# Designing a minibinder against CheW

The target was the chemotaxis protein CheW from Planctomycetota, possibly a single domain of it.

Target sequence: MTATLAPDRTATAVERQFATFYVGHMLLGVDIRIVQEINRQNEITQVPHAPDYVRGVINLRGDVATVVDLRTILGLPKSDSDRQSRNLIVHHQGEAIGLLVDRISDILTLRGDEITPPPTNVDGVDGRLMSGVCTLESEIVVLLDIDAVLADGARQE

Starting binder sequence: SNEIYQELKALYGRVKKRFRRFIDKIKNGEYKGDDDEKDKEIFSQMWKLYQKLKKLIRKIEKGEEPDEEELEKELKDAVEMFEKILKKQ

A model of the two together, with the target as the first chain:
């Protein structure tokens, strides 16, 4: 019986790019492919009587994006009135959603073998809201499962 | 069902266009009426209507829509909401 040689090990290694940002002390990331643009927080128009996790709305080209406060959704400590805050506009289920973050960080390129499965919890954030984690030289990057994050936020309010 | 869907999309387009103008007016300081609470309520109602229509259209496009009778009721409710908003402005 003749054994077949293993497939070529030079098959494309998958590198993924992540937009990274801070919410509180945590360094978080989302797949760059869902990121549409980044806006300053002064572009947000507040919506009176909206749920607590909704910071407001912003006009985009041809659409209206709801901006949500990731700090509220993730249950992280609050910090107000930071001029470094940004709206990270992402595509979610056919619509634009803004994620209000404390500040933008670098774009990170990770190989699949650098991403480990999420633990049960990282600094109070439920691992079910994560797609994975990556240990950098001095800190951990938590990669968000944005579908889970947005579904959890809406349910808890 | 297709006819209701087309009517929902048309209404959605009209609501979106008006909502975007309202957002711009607020941002530019052009909407500084003396009755802030009425303006806040109108804006909140427009946002709610916009979200409602967006959800309905997405459900239909995913094949998850309510039955025809419920869709017709939702369309009628949305039209009524929009007409009330227009009268207040």
């Amino acid at each position: 019986m003749t054994a077949t040689l293993a497939p070529d090990r030079t098959a494309t290694a998958v590198e993924r790019q992540f937009a990274t940002f801070y919410v509180g002390h945590m360094l978080l990331g989302v797949d760059i492919r869902i990121v549409q643009e980044i806006n300053r927080q002064n572009e947000i128009t507040q919506v009176p009587h909206a749920p607590d996790y909704v910071r407001g709305v912003i006009n985009l080209r041809g659409d209206v994006a709801t901006v949500v406060d990731l700090r509220t959704i993730l249950g992280l400590p609050k910090s107000d009135s930071d001029r470094q805050s940004r709206n990270l506009i992402v595509h979610h289920q056919g619509e634009a959603i803004g994620l209000l973050v404390d500040r933008i960080s670098d774009i990170l390129t990770l190989r699949g073998d650098e991403i480990t499965p999420p633990p049960t919890n990282v600094d109070g954030v439920d691992g079910r809201l994560m797609s994975g984690v990556c240990t950098l030289e001095s800190e951990i990057v938590v990669l968000l499962d944005i579908d889970a994050v947005l579904a959890d936020g809406a349910r808890q309010e | 069902s297709n006819e209701i869907y087309q009517e929902l999309k048309a209404l959605y387009g009209r609501v979106k266009k008006r909502f975007r103008r309202f957002i711009d007016k607020i941002k530019n300081g052009e909407y500084k009426g003396d009755d802030d609470e009425k303006d806040k309520e109108i804006f909140s109602q427009m946002w709610k209507l916009y979200q409602k229509l967006k959800k309905l259209i997405r459900k239909i496009e995913k094949g998850e829509e309510p039955d025809e009778e419920e869709l017709e009721k939702e369309l009628k409710d949305a039209v009524e909401m929009f007409e009330k908003i227009l009268k207040k402005q």

Nothing was measured in the lab: every structure and outcome here is a computed prediction.

## The binder's second helix and its neighbours

Round 1 tested S44D and Y50V, and the model's verdict was greatly impaired binding. The binder's S44 had hydrogen-bonded to the backbone of target P48, while its Y50 lay against target V64 and hydrogen-bonded to that residue's backbone and to D63. The variant could not be placed reliably, so neither substitution could be singled out. The starting design remained the running best.

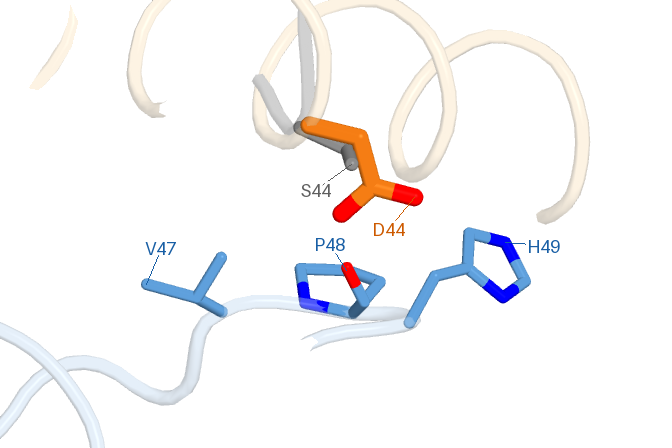
S44D near target V47, P48 and H49, laid onto the earlier pose, with the old side chain gray, the new one orange and target residues blue. In every panel, a dashed line is a polar contact in that particular model; only those that persist from model to model count as bonds in the text.

In round 2, with K16D, K54N and R58N, the binder was predicted to bind far worse. Its K54 and R58 had formed salt bridges with target E95, and its K16 had hydrogen-bonded to the backbone of target G62. No trustworthy complex emerged. Removing positive charges beside an acidic surface was a plausible cause, and the variant was dropped.

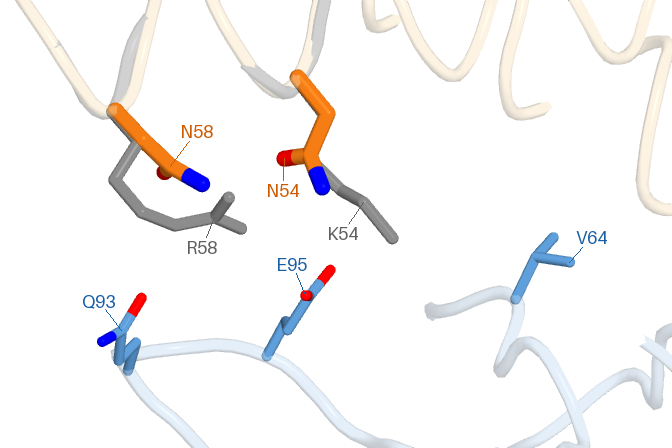
K54N and R58N laid onto the earlier pose, near target V64, Q93 and E95.

With E7Q and W47F introduced in round 3, predicted affinity held about steady. Binder position 7 lay away from the interface. The smaller ring at binder position 47 kept target V47 and V54 but exchanged A50 and P51 for V57 and T66, apparently an even trade. Neither substitution was kept.

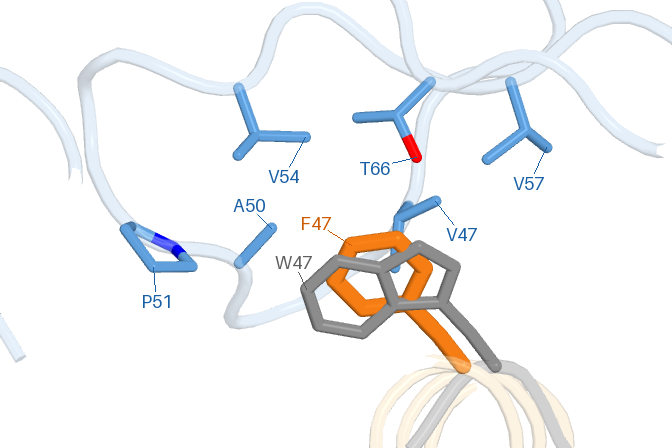
W47F among target V47, A50, P51, V54, V57 and T66.

For round 4, which combined R20A, W47F and Y50F, the model gave greatly improved binding. The binder's A20 stayed against target N59 and G62 without arginine's hydrogen bonds to the L60 and D63 backbone. Its F50 still covered target V64 despite losing the hydroxyl, and its F47 sat as in round 3. Elsewhere, binder Y12 reached target E95, and binder K16 traded target G62 for a salt bridge with D63.

Since W47F had appeared neutral earlier, the gain probably involved R20A, Y50F or the combination. Smaller, less polar side chains may have let the surfaces settle together. All three were carried forward in the new running best.

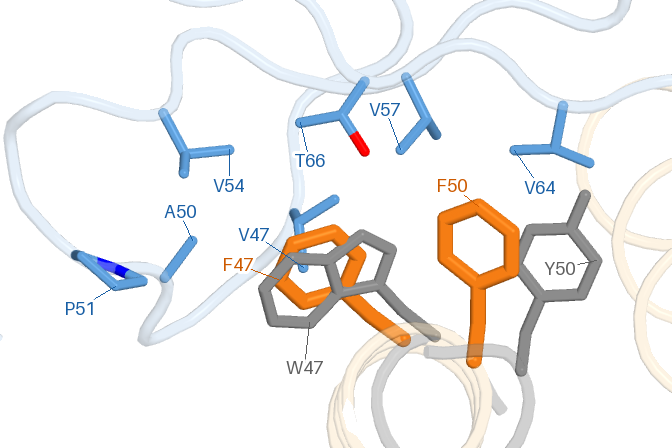
W47F and Y50F with target V47, V54, V57, V64 and T66.

## Around target N59 to D63

Round 5 made K16H, A20R and K54E, and the binder was expected to bind far worse. The model found no dependable arrangement for the pair. Binder K16 had been salt-bridged to target D63, and K54E put a negative charge where lysine had rested on target E95. Arginine at binder position 20 had been tolerated at the start, so the charge changes were the likelier culprits. The running best stood.

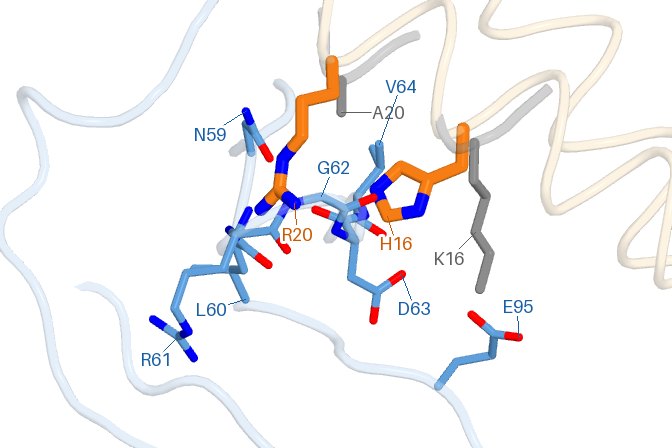
K16H and A20R laid onto the earlier pose, beside target N59, G62, D63 and V64.

With A20L, I26A and K54I in round 6, predicted affinity fell. The binder's L20 added contact with target V64, but lost the backbone hydrogen bond to N59, and binder Y12 left target E95. Binder I54 still touched E95, now without a complementary charge, while position 26 only grazed target T45 either way. Crowding or the lost charge could have been responsible, and nothing was kept.

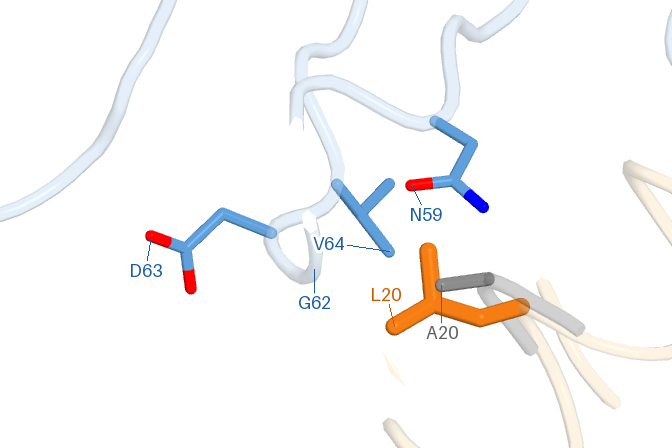
A20L beside target N59, G62, D63 and V64.

## The target's T45 to P48 loop

The model returned impaired binding for round 7's F43H, K55L and K62R. The binder's F43 had spanned target T45, V47 and V57, whereas histidine reached only V47 and P48. Binder positions 55 and 62 had little or no contact, which suggested that the more polar ring suited this hydrophobic patch poorly. The variant was discarded.

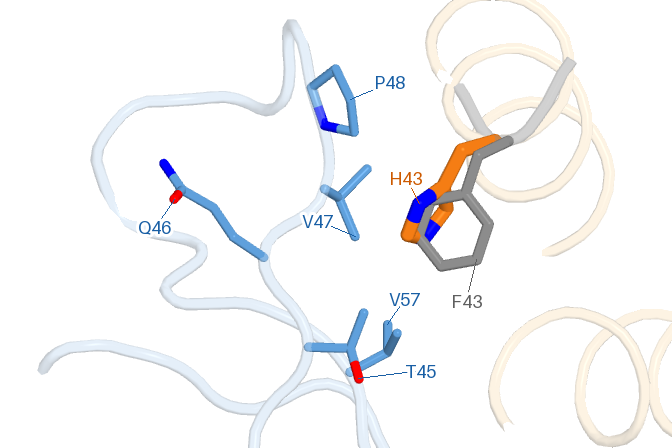
F43H with target T45, V47, P48 and V57.

Given K17E, K27L and F43M in round 8, the binder was predicted to bind about equally well. Its M43 touched the same target residues as histidine had, so contacts alone did not explain the difference, though methionine's nonpolar character might. Binder K27's salt bridge with target E43 vanished without evident net cost, as did binder K17's faint contact with target G62. The running best was unchanged.

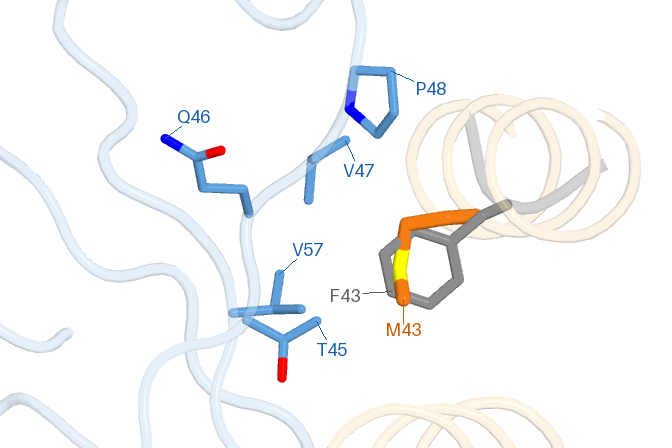
F43M with target T45, V47, P48 and V57.

## Target T66, E95 and the nearby surface

With Q51E and K62N introduced in round 9, predicted affinity rose. Binder Q51 had merely brushed target T66, but glutamate, a good acceptor for a threonine hydroxyl, formed a hydrogen bond with it. Binder position 62 stayed at the fringe of target Q93. Binder R58 also gained a hydrogen bond to Q93, although it had done so in rounds 6 and 7 too. The T66 bond was thus an attractive but unisolated explanation, and both substitutions joined the running best.

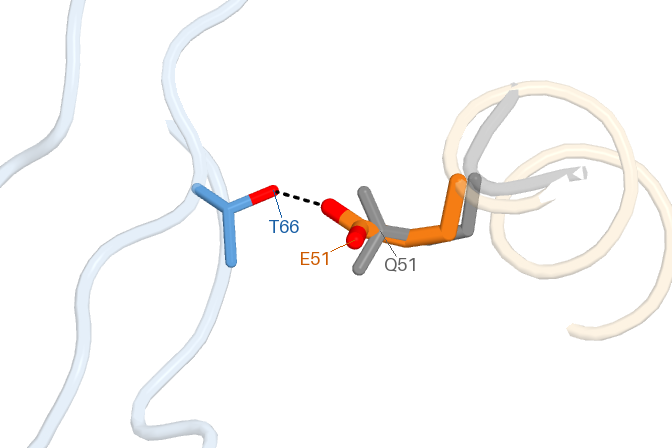
Q51E beside target T66.

Round 10 paired F43Q with K54Y, and the modelled result was severely impaired binding. No reliable complex formed. The binder had lost both its nonpolar cover for target T45, V47 and V57 and a positive charge beside target E95. Either loss could have mattered, and the pair was rejected.

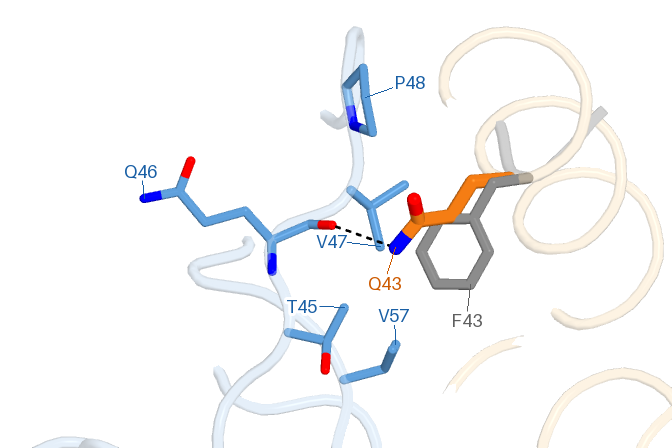
F43Q with target T45, V47, P48 and V57.

## Target N59, V64 and the interface edges

In round 11, D24N and L56A left the binder predicted to bind about as well as before. Its N24 hydrogen-bonded to target N59 just as aspartate had, suggesting that this bond needed no charge. Binder position 56 made no lasting contact. Neither substitution was adopted.

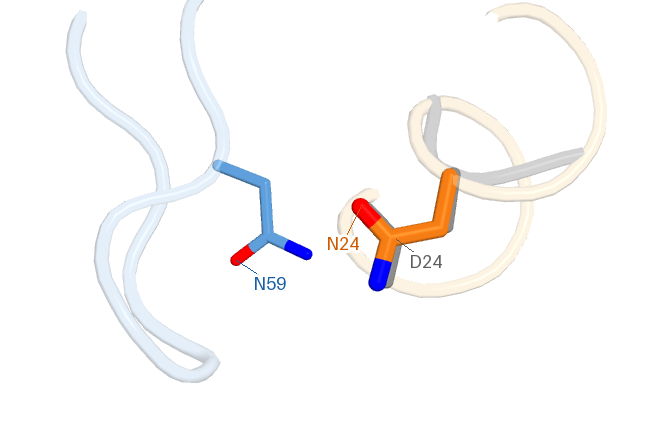
D24N beside target N59.

With E41K and F50A in round 12, predicted affinity fell sharply. Binder E41 had only skimmed target H49, whereas binder F50 had rested on target V64, and neither replacement kept contact. Uncovering the valine was the likelier cause, consistent with round 1, where Y50V had also removed the ring. The running best stayed.

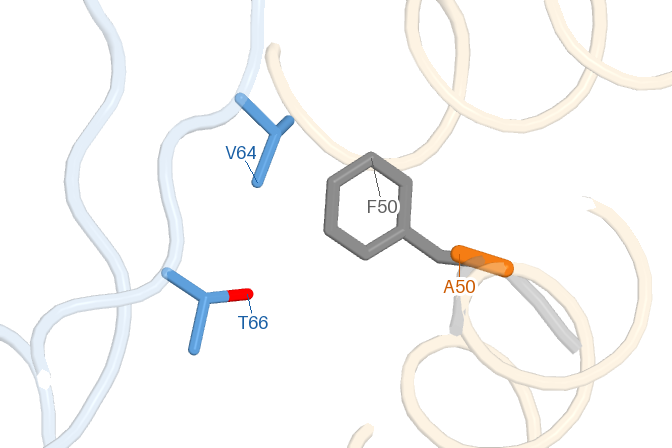
F50A near target V64 and T66.

The model showed essentially unaltered binding for D24N, K40E and I85L in round 13. Binder N24 again held target N59, and position 85, in the third helix, lay outside the interface. Binder E40 leaned on target P48 as lysine had, so that contact seemed indifferent to charge. These substitutions were not carried forward.

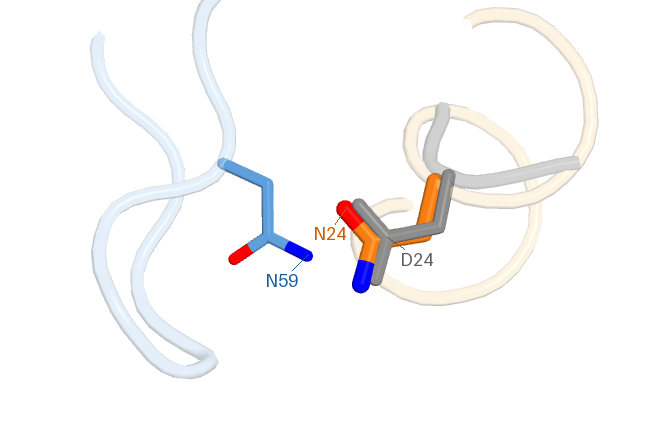
D24N with target N59.

## The target loop and its rim

With A20P, E41L and F43Y in round 14, the binder was expected to bind far worse. Its Y43 actually added hydrogen bonds to the backbone of target T45 and Q46. However, binder P20 lost target N59, binder K16 lost its salt bridge with target D63, and binder positions 40 and 41 withdrew from target P48 and H49. Proline lacks a backbone NH and disrupts helices, so it may have outweighed any benefit from tyrosine. The variant was set aside.

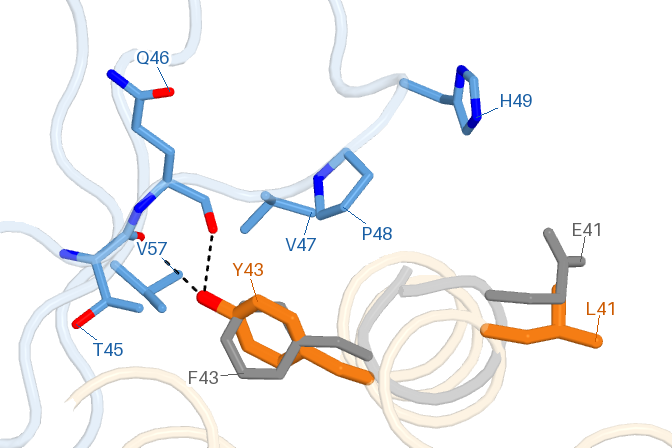
F43Y and E41L along target T45, Q46, V47, P48 and H49.

After I26Y, K55R and E72R in round 15, predicted affinity held roughly steady. Binder Y26 made firmer contact with target T45, while binder I23 slipped off target N59, and the other two substituted positions stayed clear of the target. Extra bulk at this rim apparently bought little, and the running best remained.

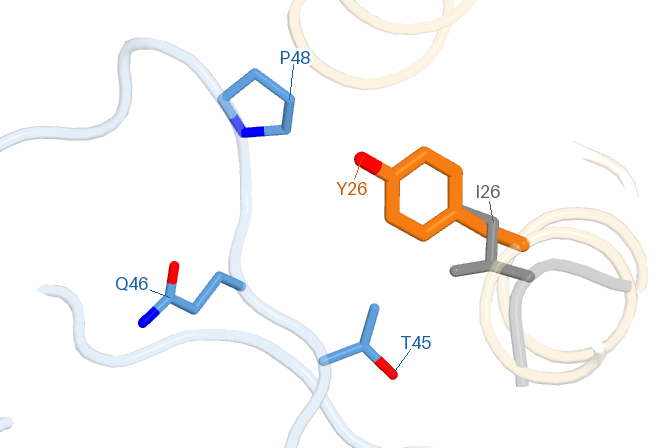
I26Y near target T45, Q46 and P48.

## The hydrophobic patch around target V54 and V57

For K27A, E41R and E51F in round 16, the model indicated impaired binding. Binder F51 gave up the hydrogen bond to target T66 for glancing contacts around P51, Y53 and V54, and binder F47 lost T66 too. Binder R41 made no contact. The salt bridge from binder K27 to target E43 also disappeared, but round 8 had tolerated that, which pointed toward position 51. Nothing was retained.

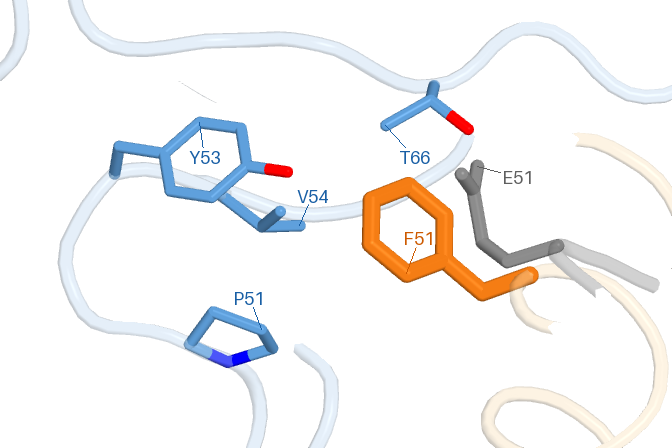
E51F near target P51, Y53, V54 and T66.

Carrying Y12A and F47G in round 17, the binder was predicted to bind far worse. Its A12 no longer reached target E95, and its G47 abandoned target V47, V54, V57 and T66. Binder E51 lost T66 as well. Glycine probably left a cavity and loosened the helix, though its share could not be separated from that of Y12A. The variant was dropped.

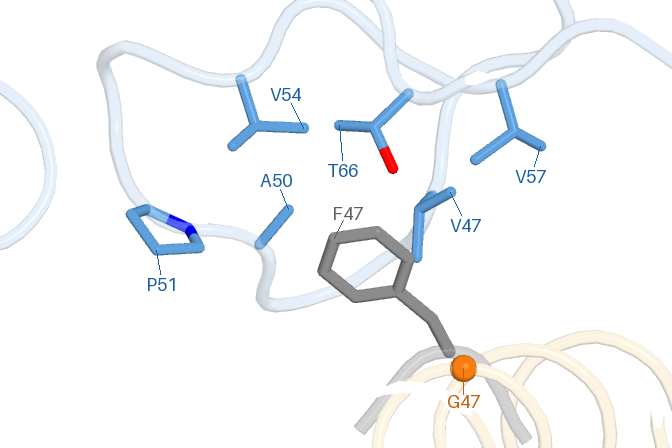
F47G among target V47, V54, V57 and T66.

With F19V, A20G and F47M in round 18, predicted affinity dropped steeply. Binder V19 kept target V64 but lost V57, binder G20 retained only a backbone hydrogen bond to target N59, and binder M47 lost target V54 and T66. Binder F43 also left target V57. Together, the smaller side chains probably underfilled the hydrophobic core, and the running best stood.

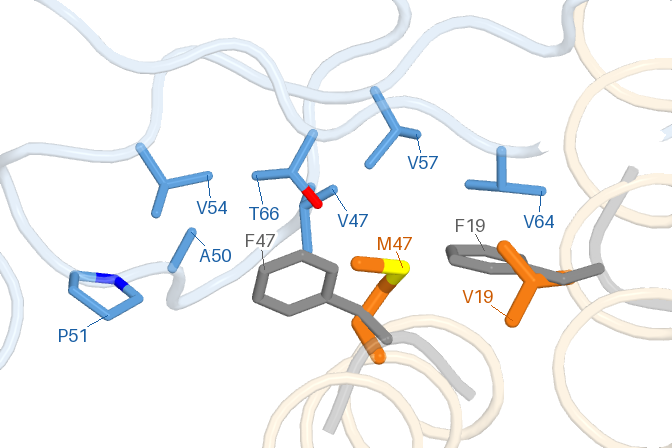
F47M and F19V with target V47, V54, V57, V64 and T66.

## What CheW wants from a binder

The best design overall came from round 9 and carried R20A, W47F, Y50F, Q51E and K62N. It had a confidently modelled interface and was predicted to bind far better than the start.

Final binder sequence: SNEIYQELKALYGRVKKRFARFIDKIKNGEYKGDDDEKDKEIFSQMFKLFEKLKKLIRKIENGEEPDEEELEKELKDAVEMFEKILKKQ

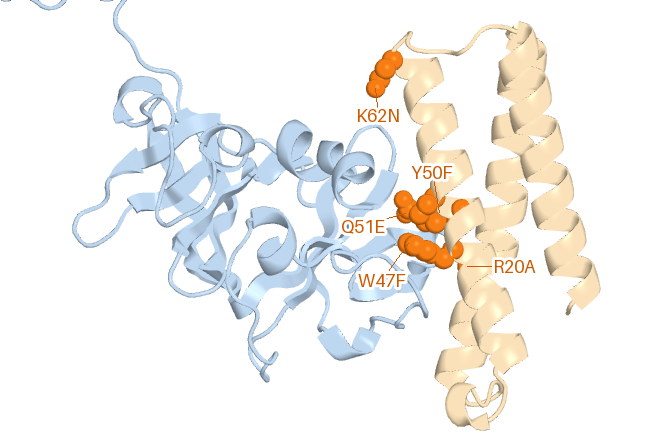
The final complex, with the target pale blue, the binder pale orange and side chains that differ from the start as orange spheres.

The predictions favored a well-filled hydrophobic core over target V47, V54, V57 and V64, supplied by binder F19, I23, F43, F47 and F50. Aromatic rings suited binder positions 47 and 50, position 43 accepted phenylalanine or methionine, and alanine fitted position 20 against target N59 and G62.

Around that core, they favored binder K16 by target D63, Y12 and K54 by target E95, and R58 by target Q93. Hydrogen bonds ran from binder E51 to target T66, from S44 to the target's P48 backbone, and from aspartate or asparagine at position 24 to target N59. Binder positions 26, 27 and 40 appeared tolerant.

Because substitutions were always tested in groups, the warnings are inferences. The predictions argued against sharply shrinking the core's aromatic residues, putting histidine or glutamine at binder position 43, placing proline or glycine in the contacting helices, and removing the positive charges facing target D63 and E95.